# A nanobody at the surface of a WYL domain protein

The target is a WYL domain-containing protein from Myxococcota, possibly a single domain of it: MSRADRLMDLVDVPRVREGAGAPPPELLRLFERAFTGGVGLGFAYVHREGHATMRRVEPHGLLVEPPVWYVVARDVDKGEPRTFRMDRIARPRLLPEVQFRPDPALVDAQLPDRERWRPLTAP

The starting binder is a nanobody (VHH): EVQLQASGGGLVQAGGSLRLSCAASRSISDAIETGWYRQAPGKQRELVASIYYGGSTYYPDSVKGRFAISRDNAENTVYLQMNSLKPEDTAVYYCNTYLDDEPLFWGQGTQVTVSS

Co-folded model of the target and the binder:
């Protein structure tokens, strides 16, 4: 079983594929590569007030709450968990210099007492 | 930072109703989740209601059908309607909000006491 298969255990795959506000395919593909490869993800994040900041993150999981998709991550520079709306992410790229192991406990701490999702585990 | 103020608690007879309010110091209309939690003495804090950005809601079985969460984005306020109250619902009730790219914010609690 690949990491990609285990990533799909985190979300309801039919709802994800049926257009629950799905992110651009390139962004989702980069997330999958970062998660399965255990490497960071970098991007410009456009805040609610309209300005952008540059982020370097460890992507630990996804939350899909239609119509919005979120990356549940650890911000590398702050050392703290943060959750990002995928529709506010611009110019995403892999960060091979950032290496991590996906941590289901980080995701669980951000989404308490949820039966809607399953933690991902890295092989 | 977001400041949250929970209010509306009090003493009520079993079978009665209360409506709690959680007022935010700024807009929370795009919050990932806003929720109500409760904590009884000697117990862990537990979730009793959530409302997500898209409007979907969640309730644990212990309160489903009796509690209803709602929000008023124009007033930056989230409500918890509590009906058919039981002595087991006695607790301090807290609200929180979960905004993208922010830490979790918690409000001060409001005491709810249900007498038999």
């Amino acid at each position: 079983m690949s990491r990609a298969d285990r990533l799909m255990d985190l979300v309801d795959v039919p709802r994800v594929r049926e257009g629950a506000g799905a992110p651009p395919p390139e962004l989702l593909r980069l997330f999958e590569r970062a998660f399965t490869g255990g490497v960071g993800l970098g991007f410009a994040y456009v805040h609610r007030e309209g300005h952008a900041t540059m982020r370097r993150v460890e992507p630990h999981g996804l939350l899909v709450e239609p119509p919005v998709w979120y990356v549940v991550a650890r911000d590398v520079d702050k050392g703290e968990p943060r959750t990002f709306r995928m529709d506010r992410i611009a110019r995403p790229r892999l960060l091979p210099e950032v290496q991590f192991r996906p941590d289901p406990a980080l995701v669980d701490a951000q989404l308490p007492d949820r039966e809607r999702w399953r933690p991902l585990t890295a092989p | 930072e977001v400041q949250l103020q929970a209010s509306g608690g009090g003493l009520v007879q079993a079978g009665g109703s209360l409506r709690l309010s959680c007022a935010a110091s700024r807009s929370i209309s795009d919050a990932i989740e806003t929720g109500w939690y409760r904590q009884a003495p000697g117990k862990q804090r537990e979730l009793v209601a959530s409302i997500y950005y898209g409007g979907s809601t969640y309730y644990p079985d212990s309160v489903k059908g009796r509690f209803a969460i709602s929000r008023d984005n124009a007033e930056n306020t989230v409500y918890l309607q509590m009906n058919s109250l039981k002595p087991e619902d006695t607790a301090v009730y807290y609200c929180n909000t979960y905004l993208d790219d922010e830490p979790l914010f918690w409000g001060q609690g409001t005491q709810v006491t249900v007498s038999s």

The site spans target strands carrying Tyr45, Arg55, Glu65, Tyr70 and Thr83, the nearby Arg48 and Arg88, and a stretch from Gln110 through the following loop. All three of the nanobody's binding loops, CDR1 to CDR3, reach it. Numbering is sequential along each chain, with no antibody scheme.

Every structure and effect described here is a computational prediction, not a measurement. Each mutant is compared with the working design, the best so far.

## The flanks of the site

Q: What happens when Pro103 in the binder's CDR3 is changed to Arg?

A: Pro103 to Arg is predicted to weaken binding greatly. The proline only grazes target Arg82, and the mutant cannot be placed with confidence. A positive charge near Arg82 or a floppier loop could be responsible, but there are no reliable contacts to judge by.

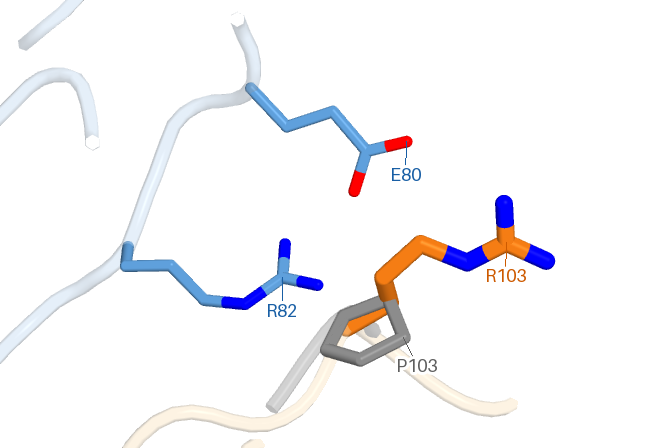
Pro103 to Arg, laid onto the earlier design's pose near target Glu80 and Arg82, with the old side chain gray, the new one orange and target residues blue. In every panel, a dashed line is a polar contact in that particular model; the text goes by what most predictions agree on, which may be fewer bonds.

Q: What does Glu33 to Arg do in CDR1?

A: It brings a large predicted gain. Glu33 forms a salt bridge with target Arg114, whereas Arg33 pairs with target Asp113. Binder Leu47 now packs against that aspartate, and binder Ser50 and Tyr52 hydrogen-bond to it. Removing a negative charge may be what lets this acidic target loop settle against the binder. The mutant becomes the working design.

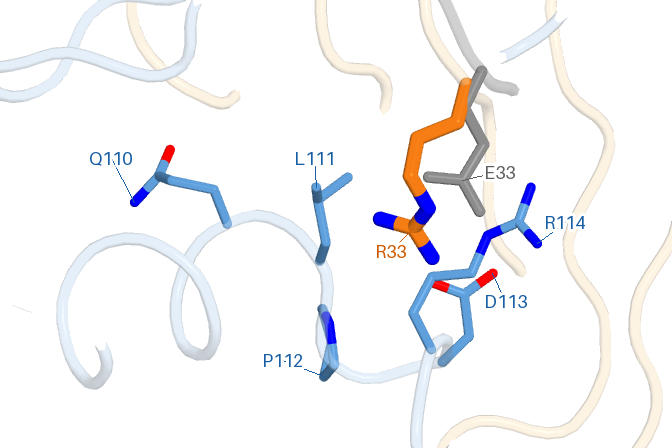
Glu33 to Arg, with target residues Gln110 through Arg114.

## The tip of CDR2

Q: How does Tyr53 to Arg fare?

A: Predicted binding weakens. The tyrosine rests on target Pro67 and Val68, while arginine keeps only Val68. Binder Arg33 and Ser50 also lose their bonds to target Asp113. A flat ring probably suits this nonpolar patch better than a flexible, charged chain.

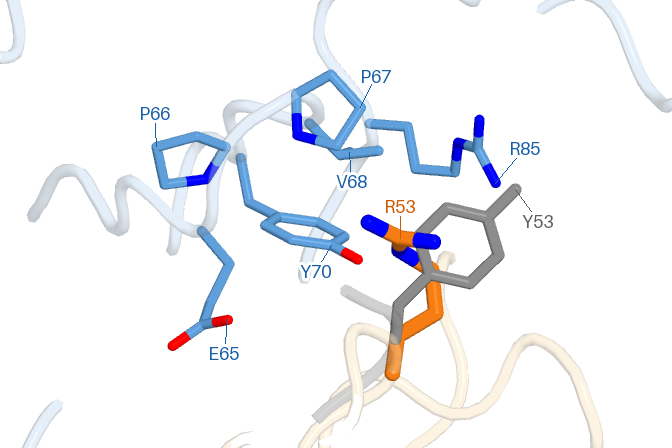
Tyr53 to Arg, near target Pro66, Pro67 and Val68.

Q: What about its neighbor, Gly54 to Phe?

A: The result is a predicted loss. Glycine hardly reaches target Pro66 and Pro67, and phenylalanine packs against both, but binder Arg33 and Ser50 let go of target Asp113. The turn may need glycine's backbone freedom more than it needs extra contact.

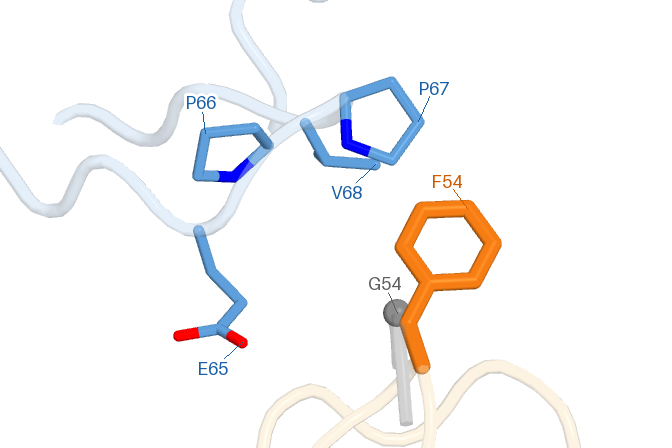
Gly54 to Phe, beside target Pro66 and Pro67.

## Across the target's strands

Q: What follows from Tyr98 to Ser in CDR3?

A: Predicted binding is about the same, so Tyr98 stays. The tyrosine hydrogen-bonds to target Thr83 and Gln110 and packs against both and Leu111. Serine keeps just a hydrogen bond to the Gln110 backbone. However, binder Arg33 gains packing on target Leu111, and framework Tyr37 bonds to the backbone of target Pro112. These new contacts may offset what is lost.

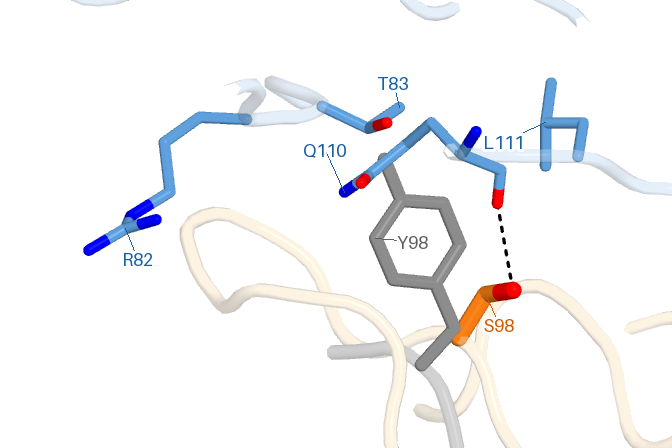
Tyr98 to Ser, with target Thr83, Gln110 and Leu111.

Q: What is the effect of Asp101 to Tyr in CDR3?

A: It is predicted to weaken binding. Asp101 packs against target Tyr45, His47 and Phe84, forms a salt bridge with Arg55 and pairs its backbone with that of Thr83. Tyrosine keeps the packing and backbone pairing but offers Arg55 a hydrogen bond in place of the charge pair. That pair seems worth having, even though the aspartate sits close to target Asp75.

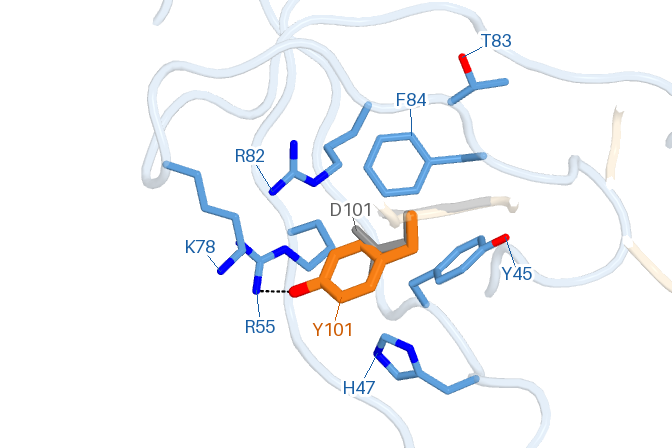
Asp101 to Tyr, among target Tyr45, His47, Arg55, Thr83 and Phe84.

Q: In CDR1, what does Ile32 to Phe do?

A: The prediction is weaker binding. Isoleucine sits on target Tyr70 and Thr83. Phenylalanine keeps Tyr70 and reaches Leu63 and Trp117 but leaves Thr83, while binder Arg33 loses its salt bridge. The larger ring probably shifts a fit that suits a compact side chain.

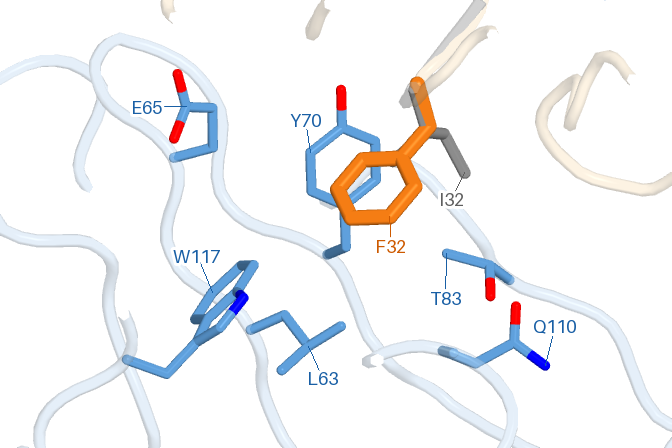
Ile32 to Phe, with target Leu63, Tyr70, Thr83 and Trp117.

Q: Back in CDR3, how does Asp100 to Glu compare?

A: This mutation gives a predicted loss. Both acids hydrogen-bond to target Tyr45, pack on Tyr45 and Arg85, and pair with Arg88. Glutamate even adds a salt bridge to target Arg48, so the local contacts do not explain the result. Its extra length may nudge the binder, since binder Tyr98 loses its hydrogen bond to target Gln110 and Arg33 its salt bridge.

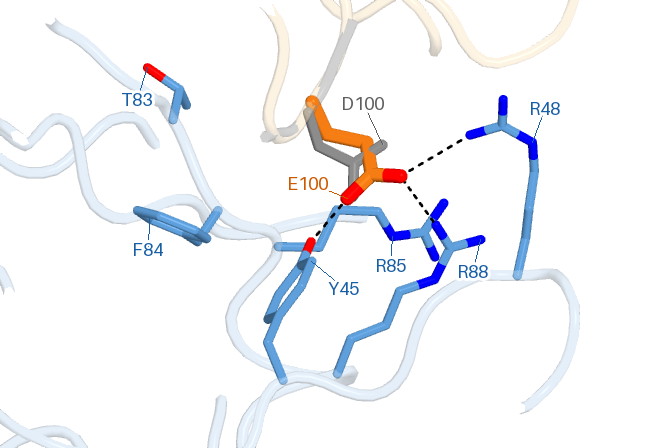
Asp100 to Glu, with target Tyr45, Arg48, Arg85 and Arg88.

Q: And Asp100 to Leu?

A: Leucine is also predicted to weaken binding. It packs against target Tyr70, Phe84 and Arg85, but cannot make the aspartate's hydrogen bond to Tyr45 or salt bridge to Arg88. Nonpolar contact appears to be a poor exchange in this arginine-rich corner.

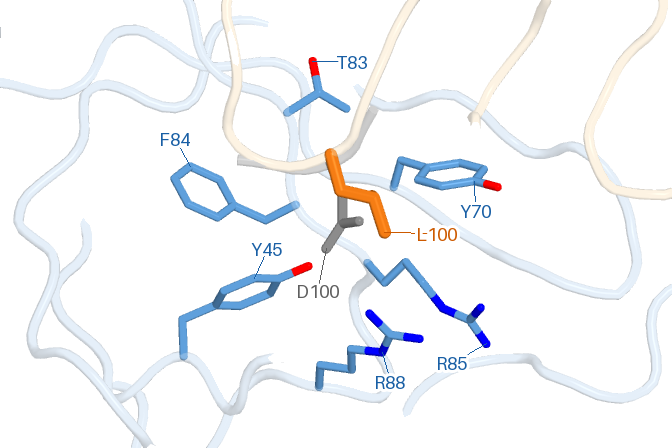
Asp100 to Leu, with target Tyr45, Tyr70, Phe84, Arg85 and Arg88.

## Around target Glu65 and Asp113

Q: What comes of Tyr52 to Gln in CDR2?

A: Binding is predicted to weaken. Tyr52 packs against target Glu65 and Asp113 and hydrogen-bonds to the latter. Glutamine packs and bonds with Glu65 and Arg116 instead, and binder Ser56 loses its hydrogen bond to Glu65. The rigid ring may be better at spanning the strand and the loop.

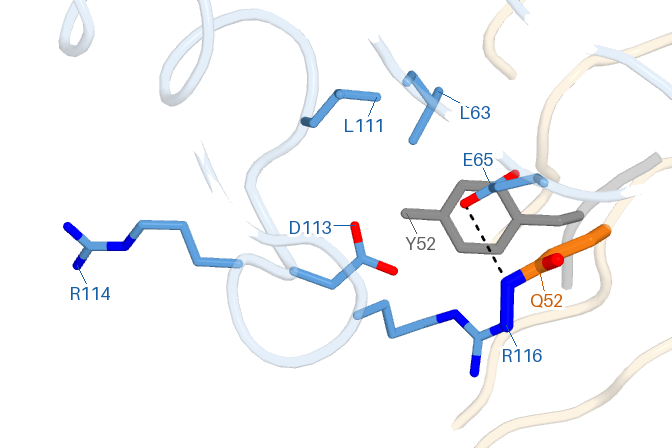
Tyr52 to Gln, with target Glu65, Asp113 and Arg116.

Q: What does Ser50 to Tyr do in the same loop?

A: A loss is predicted. Serine hydrogen-bonds to target Asp113, whereas tyrosine finds no stable partner. Binder Arg33 and Leu47 lose their contacts with Asp113 too, which suggests that the ring crowds the target loop.

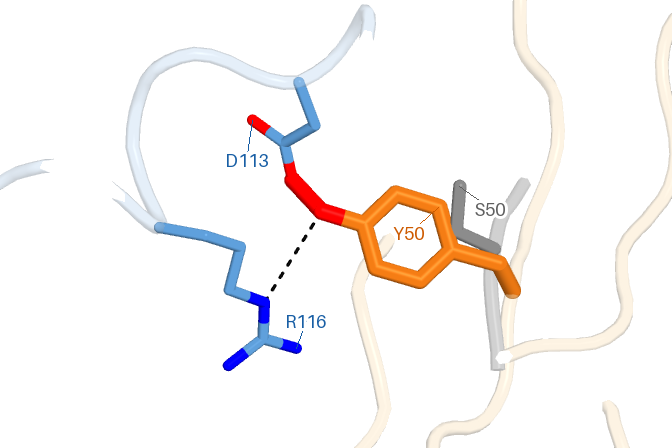
Ser50 to Tyr, near target Asp113 and Arg116.

Q: How does Ile32 to Arg turn out in CDR1?

A: The predicted loss is large. Arginine keeps target Tyr70, gives up Thr83, and adds a salt bridge to Glu65 and hydrogen bonds to Gln110. Meanwhile binder Ser50, Ser56 and Tyr98 lose their hydrogen bonds to target Asp113, Glu65 and Thr83, respectively. As with phenylalanine, a larger side chain seems to disturb its neighbors, and burying a charge may add to the cost.

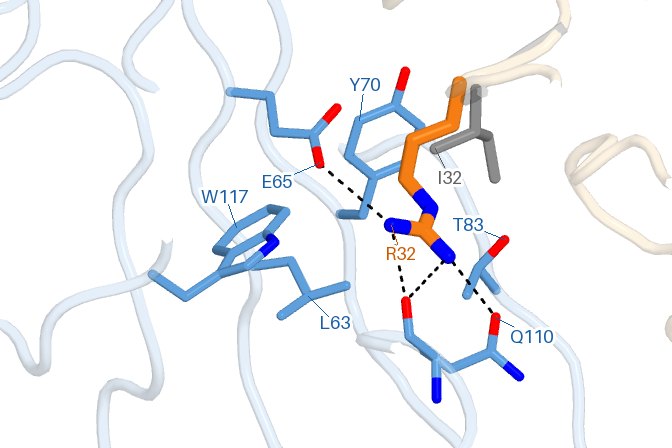
Ile32 to Arg, with target Leu63, Glu65, Tyr70, Thr83 and Gln110.

Q: What happens with Arg33 to Asn in CDR1?

A: Predicted binding is essentially unchanged, and Arg33 stays. Asparagine merely brushes target Pro112, and both the salt bridge to target Asp113 and binder Ser50's bond to it disappear. That salt bridge therefore looks dispensable. The earlier predicted gain probably owes more to removing glutamate than to adding arginine.

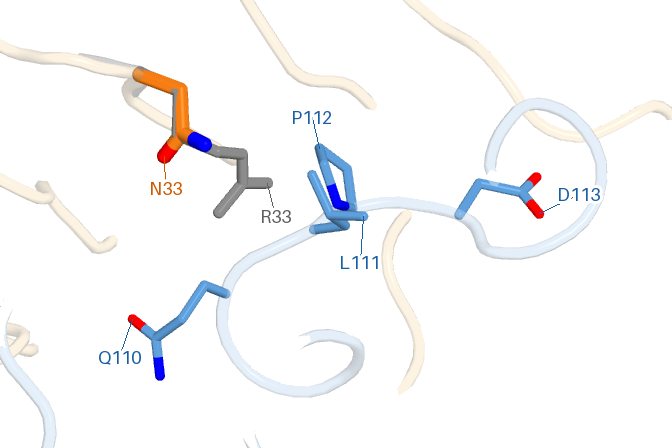
Arg33 to Asn, with target Gln110, Leu111, Pro112 and Asp113.

## Along CDR3

Q: What is the outcome of Pro103 to Val?

A: Valine is predicted to weaken binding. In the working design the proline packs against target Arg82, whereas valine only skims Glu80 and Arg82. Binder Asp101 gains a salt bridge to Arg82, but Arg33 loses its own. Since both replacements fare worse, proline may help by holding CDR3 in shape.

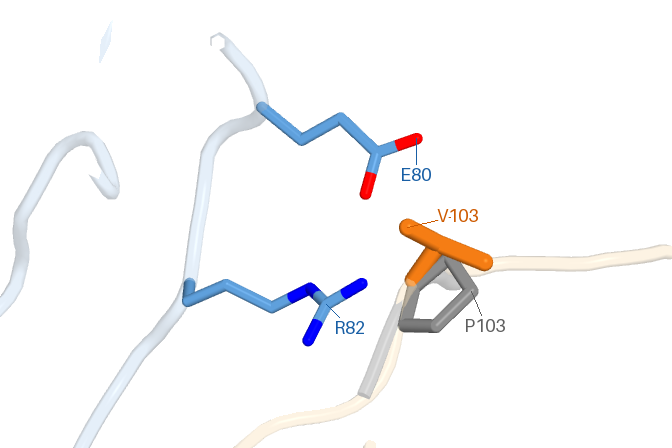
Pro103 to Val, near target Glu80 and Arg82.

Q: How does Asp100 to Tyr fare?

A: It is predicted to weaken binding sharply. Tyrosine still packs against target Tyr45 and Arg85, but drops the hydrogen bond to Tyr45 and reduces the Arg88 salt bridge to a hydrogen bond. Binder Asp30 loses its salt bridge to Arg88 as well. Together, the three replacements suggest that both negative charge and short length matter here.

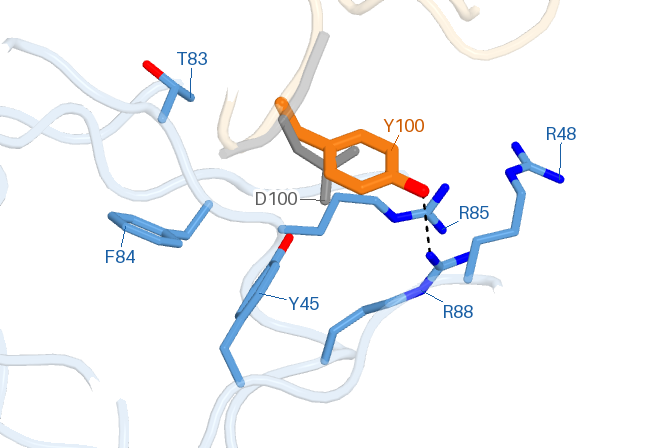
Asp100 to Tyr, with target Tyr45, Arg48, Arg85 and Arg88.

Q: What about Asp101 to Ile?

A: The mutant shows a large predicted loss. Isoleucine keeps the backbone pairing with target Thr83 and the packing on Tyr45 and Phe84, but loses His47 and Arg55. Tyrosine can at least hydrogen-bond to Arg55, which may be why its predicted loss is smaller.

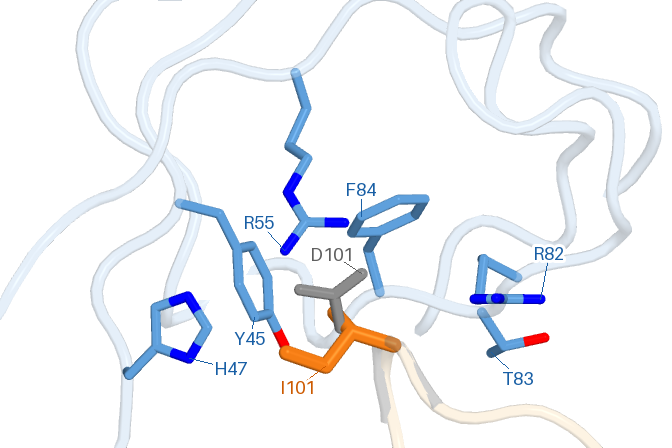
Asp101 to Ile, with target Tyr45, His47, Arg55, Thr83 and Phe84.

Q: What does Tyr98 to Leu do?

A: It is predicted to strengthen binding. Leucine gives up the tyrosine's hydrogen bonds but still packs against target Thr83, Gln110 and Leu111. Binder Arg33 gains packing on Leu111, and both Arg33 and Tyr37 bond to the backbone of target Pro112. Binder Arg33, Ser50 and Tyr52 release target Asp113. Leucine may leave the target loop room to settle, as serine seems to, while keeping the packing that serine loses. This mutation is carried forward.

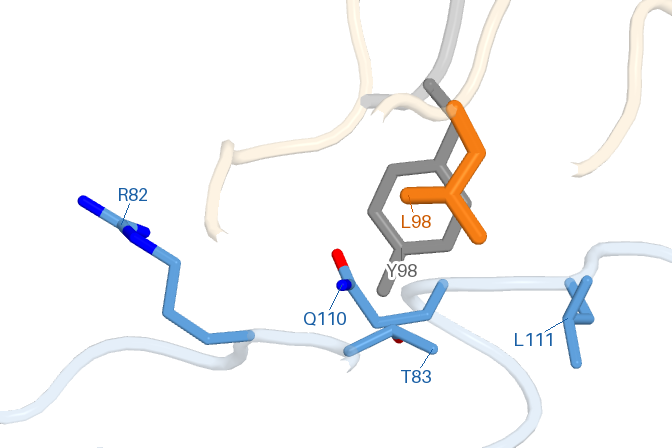
Tyr98 to Leu, with target Thr83, Gln110 and Leu111.

## What this target wants

The best design combines Glu33 to Arg with Tyr98 to Leu: EVQLQASGGGLVQAGGSLRLSCAASRSISDAIRTGWYRQAPGKQRELVASIYYGGSTYYPDSVKGRFAISRDNAENTVYLQMNSLKPEDTAVYYCNTLLDDEPLFWGQGTQVTVSS

It shows a large predicted gain over the start, and its interface is modelled with confidence. Binder Arg33, Ser50 and Tyr52 now bond to target Glu115.

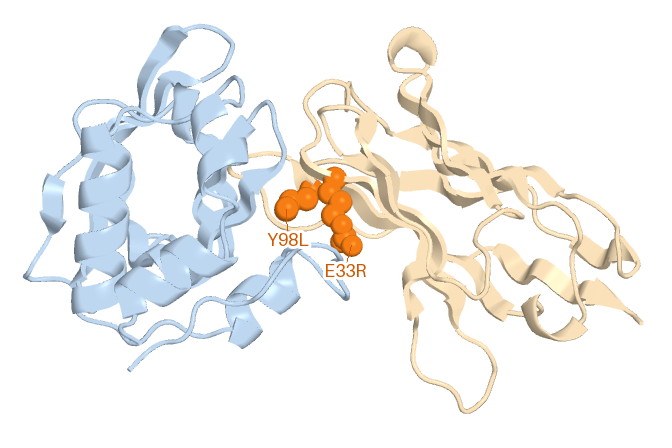
The whole final complex, with the target pale blue, the binder pale orange and the side chains that differ from the start as orange spheres.

In the binder's CDR3, the predictions favor aspartates at positions 100 and 101, the first facing target Tyr45 and Arg88 and the second facing Arg55. They also favor a medium-sized nonpolar side chain at 98, against target Thr83, Gln110 and Leu111, and proline at 103.

In CDR1, they favor compact isoleucine at 32, on target Tyr70 and Thr83, and a positive or neutral polar residue at 33, beside the target's acidic loop. In CDR2, they prefer small residues at 50 and 54, with tyrosines at 52 and 53 to cover target Glu65, Pro67 and Val68.

The predictions argue against glutamate at binder position 33, arginine at 32, 53 or 103, added bulk at 32, 50 or 54, and trading either aspartate for more packing. A new contact often comes at the expense of others nearby, so judge each mutation across the whole interface.